Researcher: The target is a HIRAN domain-containing protein from Sphingobacteriaceae.

Target sequence: MGGGGGKKYSRVHKPYTSPLREEPQVKTGSLFNEDDDCAKINFIDILQNVNSQEISSIHIGEILRVILSNSNRGTTVTVVNNEGNICGYLISPEAIKLIECLQKKVQYCAKVLRILDRTITVQIFKRN

Starting minibinder: GKKLAKIIAKYFFNILEYFIYYNKFPKYYNKRYRRRMIRQMLKLYKKAKKKGIFKFLSRKEKKELRKLVKELIKLQ

The predicted pose of the binder on its target:
């Protein structure tokens, strides 16, 4: 992944940093959400790494919270209950969209839709 | 910015490692769902690479990322 830094790179295949339209670079505050409408994020996901002891405390219809958690290995998208106890993690491509919005302090809910054979399905949406 | 790009890149590492090394638990994913997830991951990888999200990774991290992506393609 070398290459292309500095000034504009022309019409060729390595469009790295440039000051014109050919200055492709990481857009501040809008890496995956072109319009950055965090309120439109709504998807269904499966909780990962659910503690088996926590399954008994989780109920269908329960509203859990989604947070960014930091550790030495990096950032995780973590689902917690109202006491702050970890219920599971979002490990999916859809959760990547949440990271930008969570950094902007937008709050999200994880509503428990289904619990089947230790699989917990949640709906992720913006907290009003 | 640069901080957000690093967070997304590290998160991307985490889900690749999880998907590749812990995907031995098929009760979490049936085969069709797993293939769909892999396709989505590769699409997002290509988009993130095009947007320069990985440029802040070290040389070692970039090499490991490419290894993980190759392993993901094998699982497809």
């Amino acid at each position: 992944m070398g290459g292309g830094g500095g000034k504009k790179y022309s019409r060729v295949h390595k469009p790295y940093t440039s000051p014109l339209r050919e200055e492709p670079q990481v857009k501040t505050g809008s890496l995956f959400n072109e319009d950055d409408d965090c309120a439109k994020i709504n998807f269904i996901d499966i909780l990962q790494n659910v503690n088996s002891q926590e399954i008994s405390s989780i109920h269908i219809g329960e509203i859990l919270r989604v947070i960014l958690s930091n550790s030495n290995r990096g950032t995780t998208v973590t689902v917690v209950n109202n006491e702050g106890n970890i219920c599971g993690y979002l490990i999916s491509p859809e959760a990547i969209k949440l990271i930008e919005c969570l950094q902007k302090k937008v709050q999200y809910c994880a509503k428990v839709l289904r619990i089947l054979d230790r699989t917990i399905t949640v709906q992720i949406f913006k907290r009003n | 910015g640069k901080k957000l790009a690093k967070i997304i890149a590290k998160y991307f590492f985490n889900i690749l490692e999880y998907f590749i090394y812990y995907n031995k638990f098929p009760k979490y994913y049936n085969k069709r769902y797993r293939r769909r997830m892999i396709r989505q991951m590769l699409k997002l990888y290509k988009k993130a690479k095009k947007k320069g999200i990985f440029k802040f990774l070290s040389r070692k991290e970039k090499k490991e990322l490419r290894k993980l992506v190759k392993e993901l393609i094998k699982l497809q």

Modeller: All structures and binding outcomes here are computed, not measured.

Researcher: The first step combines p.Tyr11Asn, p.Ile15Thr and p.Leu44Met in the binder. Tyr11 touches target Val77, Ile96 and Ile99 and hydrogen-bonds to Leu90's backbone. Ile15 meets target Ile91 and Ile96, and Leu44 meets Phe32 and Pro93. Would I regret ordering this?

Modeller: No, predicted binding improves, and it becomes the working design. The binder shifts. Asn11 hydrogen-bonds to target Thr75's backbone and touches Ile99, Thr15 meets Ser92, Pro93 and Ile96, and Met44 adds Ile96. Smaller side chains may let the first helix settle differently, but no single replacement can take the credit.

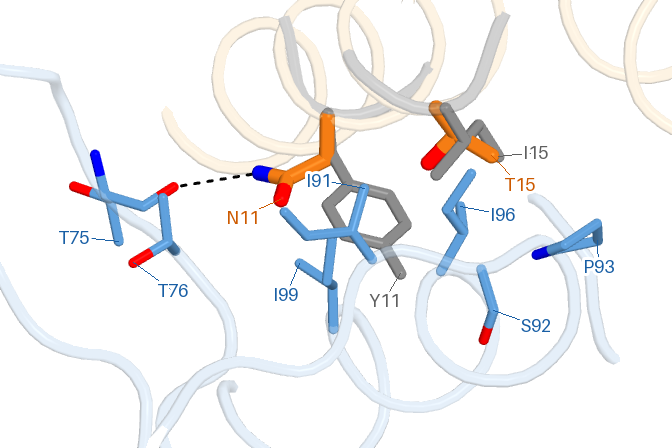
Binder p.Tyr11Asn and p.Ile15Thr near target Thr75, Pro93, Ile96 and Ile99, with old side chains gray, new ones orange and target residues blue. Throughout, dashed lines are the polar contacts of just the one model drawn; the discussion ignores those that don't recur across predictions.

Researcher: Binder Lys10 has no steady target contact. Is p.Lys10Ile likely to reinforce the interaction?

Modeller: No, likely badly undermined, with no reliable pose predicted. The contacts don't explain why.

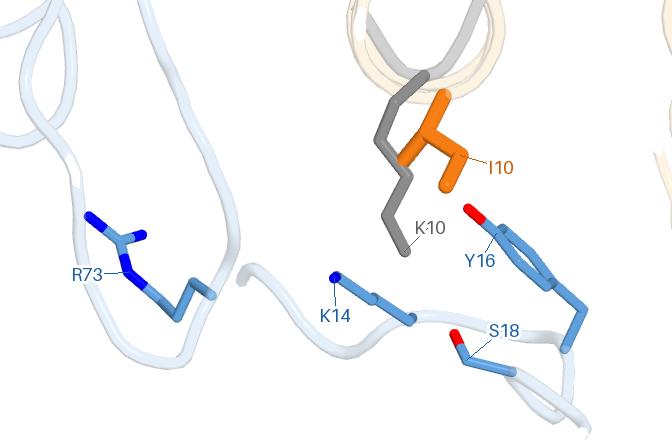
Binder p.Lys10Ile overlaid on the earlier pose, near target Tyr16 and Arg73.

Researcher: Binder Leu4 rests against target Leu31, Ile99, Glu100 and Gln103. Is p.Leu4Trp a gain, a loss or neutral?

Modeller: A large predicted loss, leaving the binder's placement uncertain. Tryptophan may be too bulky there.

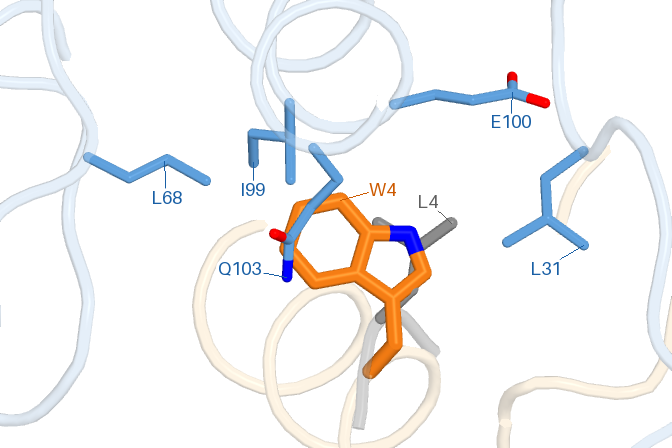
Binder p.Leu4Trp overlaid on the earlier pose, near target Leu31, Glu100 and Gln103.

Researcher: Binder Tyr33 and Arg36 make no steady contact, while Ala48 touches target Phe32. Do p.Tyr33Phe, p.Arg36Glu and p.Ala48Ser together weaken or strengthen the association?

Modeller: They are predicted to weaken it greatly, and no convincing complex emerges. Glutamate might repel target Glu94, or serine might suit Phe32 poorly, but the effects can't be separated.

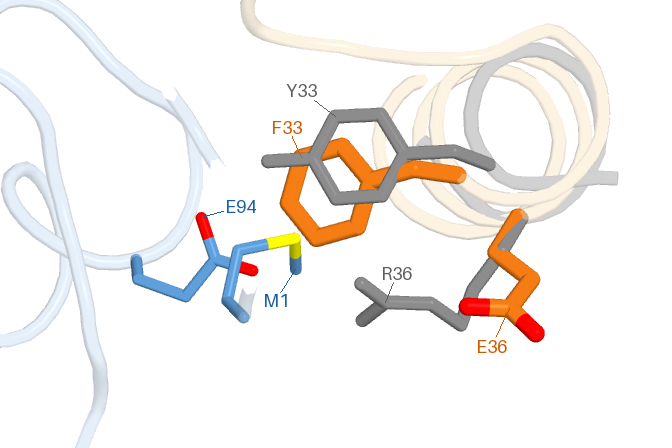
Binder p.Tyr33Phe and p.Arg36Glu overlaid on the earlier pose, near target Met1 and Glu94.

Researcher: Binder Lys24 only grazes target Gln48. How does p.Lys24Glu compare with the working design?

Modeller: It is predicted to bind worse. Glu24 finds no steady partner, the binder moves, and its Leu4 and Ile7 leave target Ile99. The reversed charge may be unwelcome near a face bearing several acidic residues.

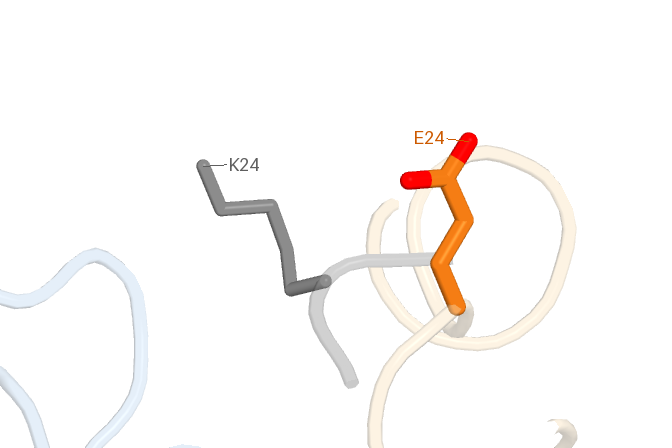
Binder p.Lys24Glu, with no target residue close enough to draw.

Researcher: Gly52, in a binder loop, has no steady target contact. Would I regret ordering p.Gly52Asp?

Modeller: Probably; predicted binding gets worse. Asp52 makes no steady contact either. In the shifted pose, binder Tyr29 and Lys51 gain hydrogen bonds, but Ile7 loses target Ile99. The loop may need glycine's backbone freedom.

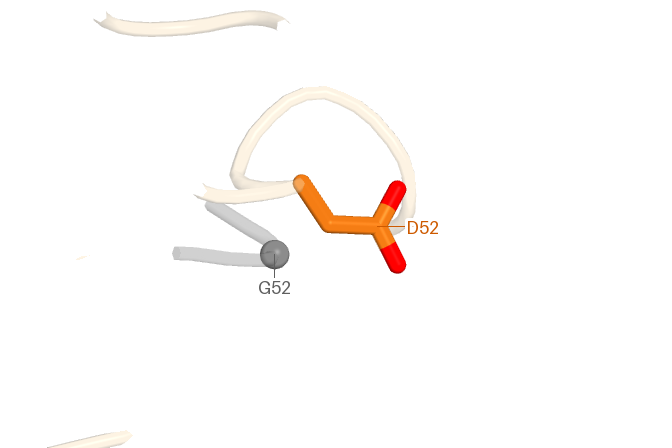
Binder p.Gly52Asp, with no target residue close enough to draw.

Researcher: Binder Asn11 bonds to target Thr75's backbone and touches Ile99, Thr15 meets Ser92, Pro93 and Ile96, and Phe56 has no steady partner. Are p.Asn11Arg, p.Thr15Ala and p.Phe56His together likely to reinforce the interaction?

Modeller: No, likely severely undermined, without a dependable modelled pose. Arginine could crowd the interface and alanine could leave a gap, though neither is isolated here.

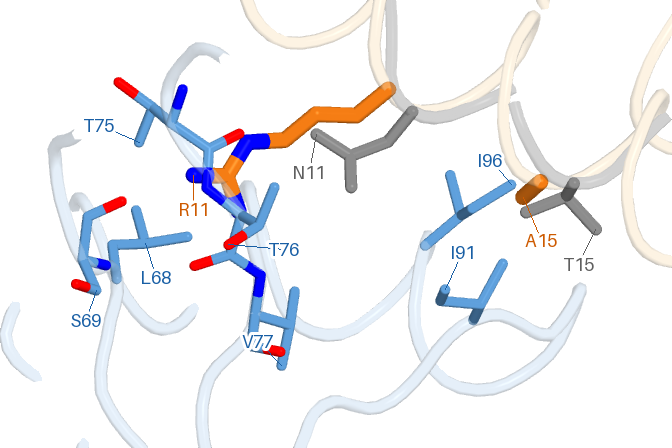
Binder p.Asn11Arg and p.Thr15Ala overlaid on the earlier pose, near target Thr75, Ile91 and Ile96.

Researcher: Binder Lys10 again, with no steady partner: is p.Lys10His a gain, a loss or neutral?

Modeller: A predicted loss, though milder than with isoleucine. His10 holds no steady contact, the pose shifts, and binder Ile7 leaves target Ile99. Both replacements give up lysine's full positive charge and some helix propensity, either of which might matter.

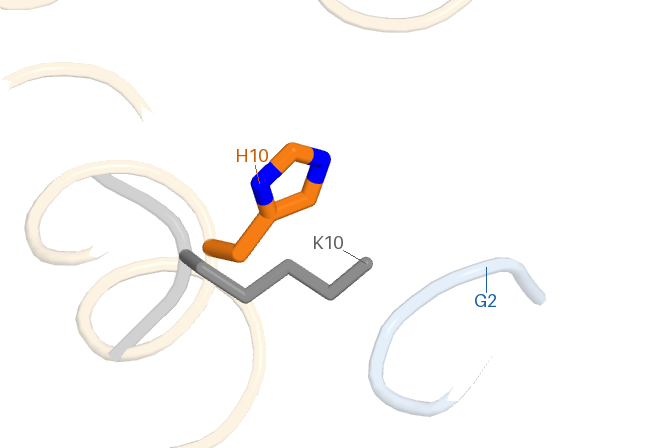
Binder p.Lys10His near target Gly2.

Researcher: Binder Ile8 sits against target Leu31, Phe32 and Ile99. Does p.Ile8Val weaken or strengthen the association?

Modeller: It weakens it sharply in the prediction, which yields no trustworthy pose. One carbon shorter, valine probably underfills this hydrophobic patch.

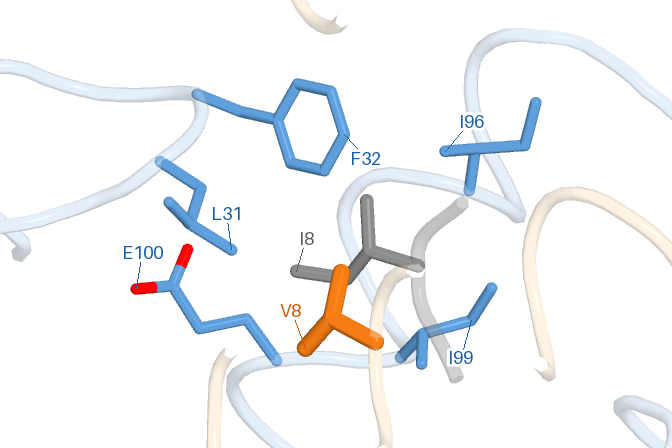
Binder p.Ile8Val near target Leu31, Phe32 and Ile99.

Researcher: Take p.Ile8Leu, p.Tyr18Asn and p.Lys24Glu together. Binder Ile8 has those same contacts, Tyr18 touches target Ile91, and Lys24 brushes Gln48. How does this compare with the working design?

Modeller: It is expected to bind worse. In a shifted pose, Leu8 meets target Leu31, Ile99 and Glu100 but not Phe32. Asn18 keeps Ile91, Glu24 makes a backbone hydrogen bond with Gln48, and binder Ile7 loses Thr75 and Ile99. Since p.Lys24Glu is unfavorable alone, it may contribute here.

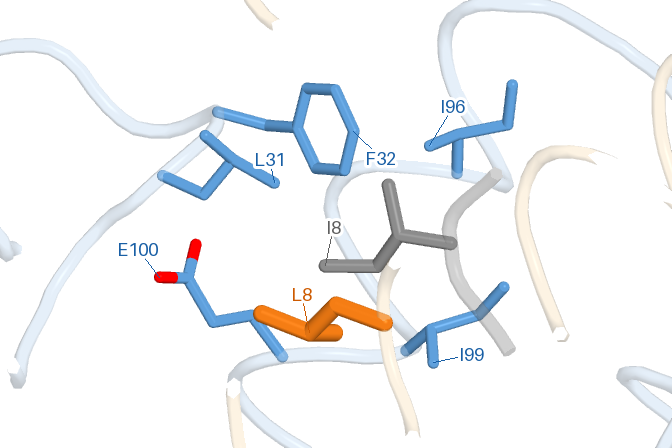
Binder p.Ile8Leu near target Leu31, Phe32, Ile99 and Glu100.

Researcher: Lys27, in a binder loop, has no steady target contact. Is p.Lys27Asn something I'd regret ordering?

Modeller: Probably; predicted binding gets far worse, with no well-defined pose. The contacts offer no explanation.

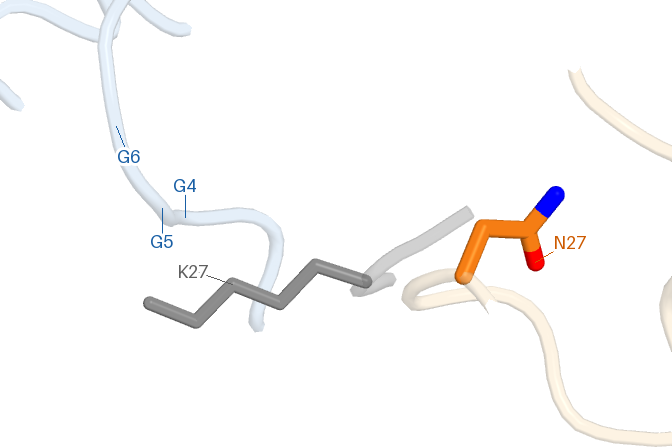
Binder p.Lys27Asn overlaid on the earlier pose, near target Gly4, Gly5 and Gly6.

Researcher: Is p.Ile8Leu alone likely to reinforce the interaction? Binder Ile8 still touches target Leu31, Phe32 and Ile99.

Modeller: Yes, likely reinforced, and this becomes the working design. Leu8 keeps all three contacts and adds target Glu100, although binder Leu4 loses Ile99. Leucine branches farther from the backbone and favors helices, so it may fill this patch better than isoleucine or valine. The earlier triple's loss therefore probably comes from its other replacements.

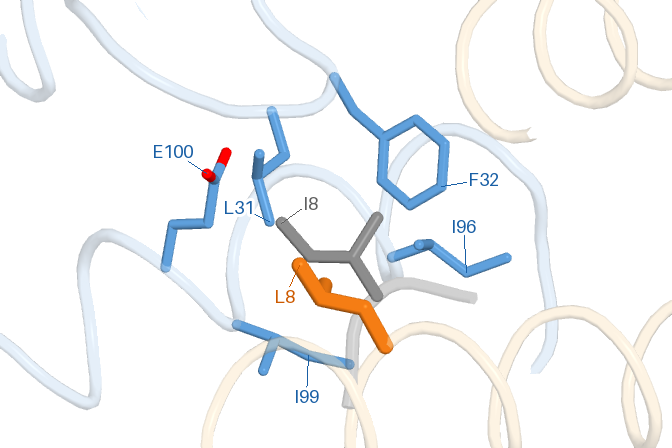
Binder p.Ile8Leu near target Leu31, Phe32, Ile99 and Glu100.

Researcher: Binder Thr15 now touches target Ile91, Ser92 and Ile96. Is p.Thr15Ser a gain, a loss or neutral?

Modeller: A large predicted loss, with no credible placement. Serine keeps the hydroxyl but drops the methyl, suggesting that nonpolar contact with the target isoleucines matters. That also fits the original isoleucine docking and the alanine-containing variant faring badly.

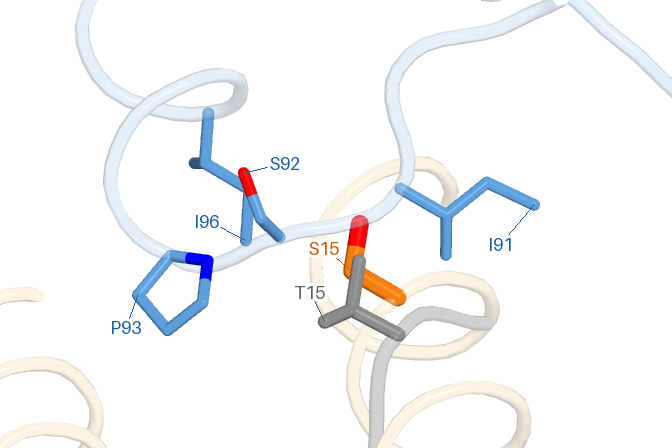
Binder p.Thr15Ser overlaid on the earlier pose, near target Ile91, Ser92 and Ile96.

Researcher: Binder Ile7 lies against target Thr75 and Ile99. Does p.Ile7Arg weaken or strengthen the association?

Modeller: It is predicted to weaken it. Arg7 forms a salt bridge with target Glu100, but the binder shifts: Leu8 leaves Ile99, and Asn11 trades Thr75's backbone for Glu100. The new charge pair apparently doesn't repay the lost packing and backbone bond.

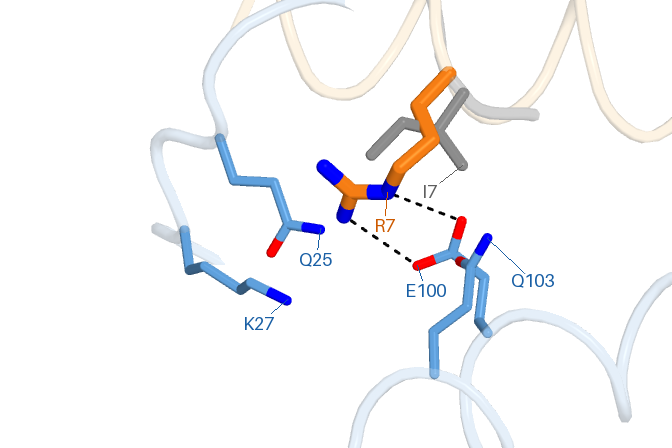
Binder p.Ile7Arg near target Glu100 and Gln103.

Researcher: Tyr33, on the binder's second helix, has no steady target contact. How does p.Tyr33Arg compare with the working design?

Modeller: It is predicted to bind far better, and is carried forward. Arg33 forms salt bridges with target Asp45 and Glu94 and hydrogen-bonds to Ile44's backbone. Binder Tyr29 also bonds to Asp45, while Ile7 loses Ile99 and Lys51 loses its bond to Ser30. Arginine's reach and charge probably recruit an acidic patch that an aromatic ring leaves unused.

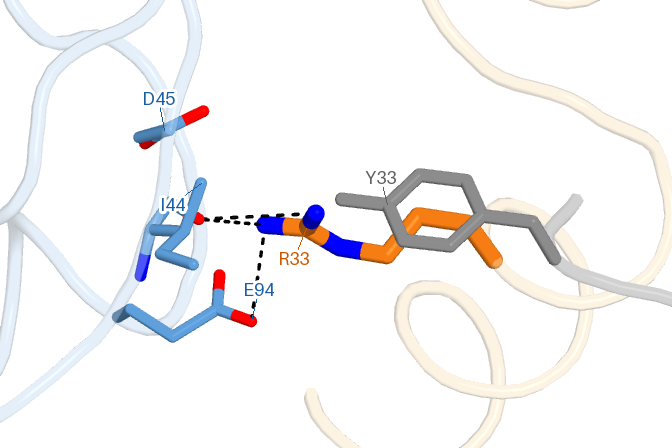
Binder p.Tyr33Arg near target Ile44, Asp45 and Glu94.

Researcher: Binder Leu4 touches target Glu100 and Gln103, Asn11 bonds to Thr75's backbone and touches Ile99, and Tyr18 bonds to Gln48 and rests on it and Ile91. Would I regret ordering p.Leu4Glu, p.Asn11Lys and p.Tyr18Arg together?

Modeller: Probably; predicted binding falls steeply, and the pose is unresolved. Glu4 might repel target Glu100, and the other two put charges beside hydrophobic residues, but their individual effects are unknown.

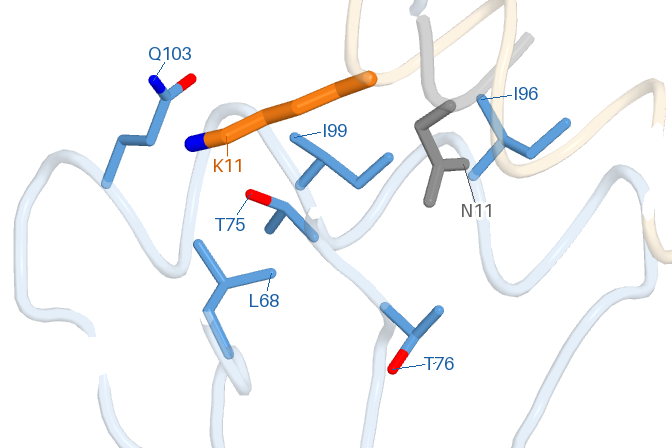
Binder p.Asn11Lys overlaid on the earlier pose, near target Thr75, Ile96 and Ile99.

Researcher: Which design comes out best overall?

Modeller: The one carrying p.Ile8Leu, p.Tyr11Asn, p.Ile15Thr, p.Tyr33Arg and p.Leu44Met. Its interface is modelled confidently, and it is predicted to bind far better than the start.

Final sequence: GKKLAKILAKNFFNTLEYFIYYNKFPKYYNKRRRRRMIRQMLKMYKKAKKKGIFKFLSRKEKKELRKLVKELIKLQ

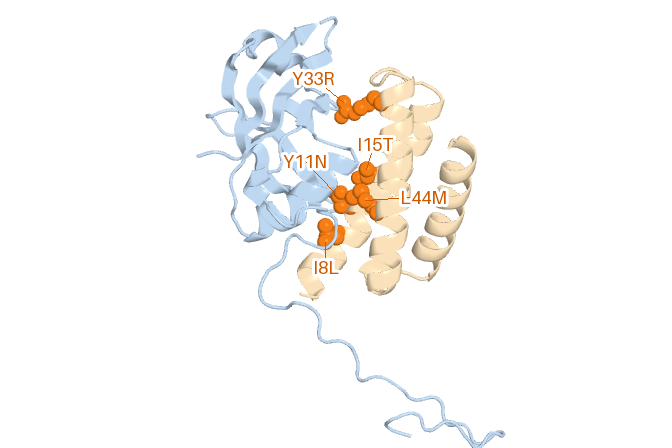
The whole final complex, target pale blue and binder pale orange, with side chains that differ from the start as orange spheres.

Researcher: What does this target want from a binder?

Modeller: The predictions favor well-fitted nonpolar side chains over target Leu31, Phe32, Ile91, Pro93, Ile96 and Ile99. Binder Leu8, Phe12, Thr15 and Met44 cover that surface, with Leu4 and Ile7 alongside; leucine at 8 and threonine's methyl at 15 have the most direct support. Around it, they favor arginine at binder position 33, pairing with target Asp45 and Glu94. Binder Asn11, Tyr18 and Tyr29 add hydrogen bonds to target Thr75, Gln48 and Asp45, though none is tested alone.

They disfavor shrinking binder positions 8 or 15, tryptophan at 4, and a salt bridge at 7 that costs packing. Long positive side chains at 11 appear only in losing combinations. They also favor keeping binder Lys10, Lys24, Lys27 and Gly52, despite little or no steady contact with the target.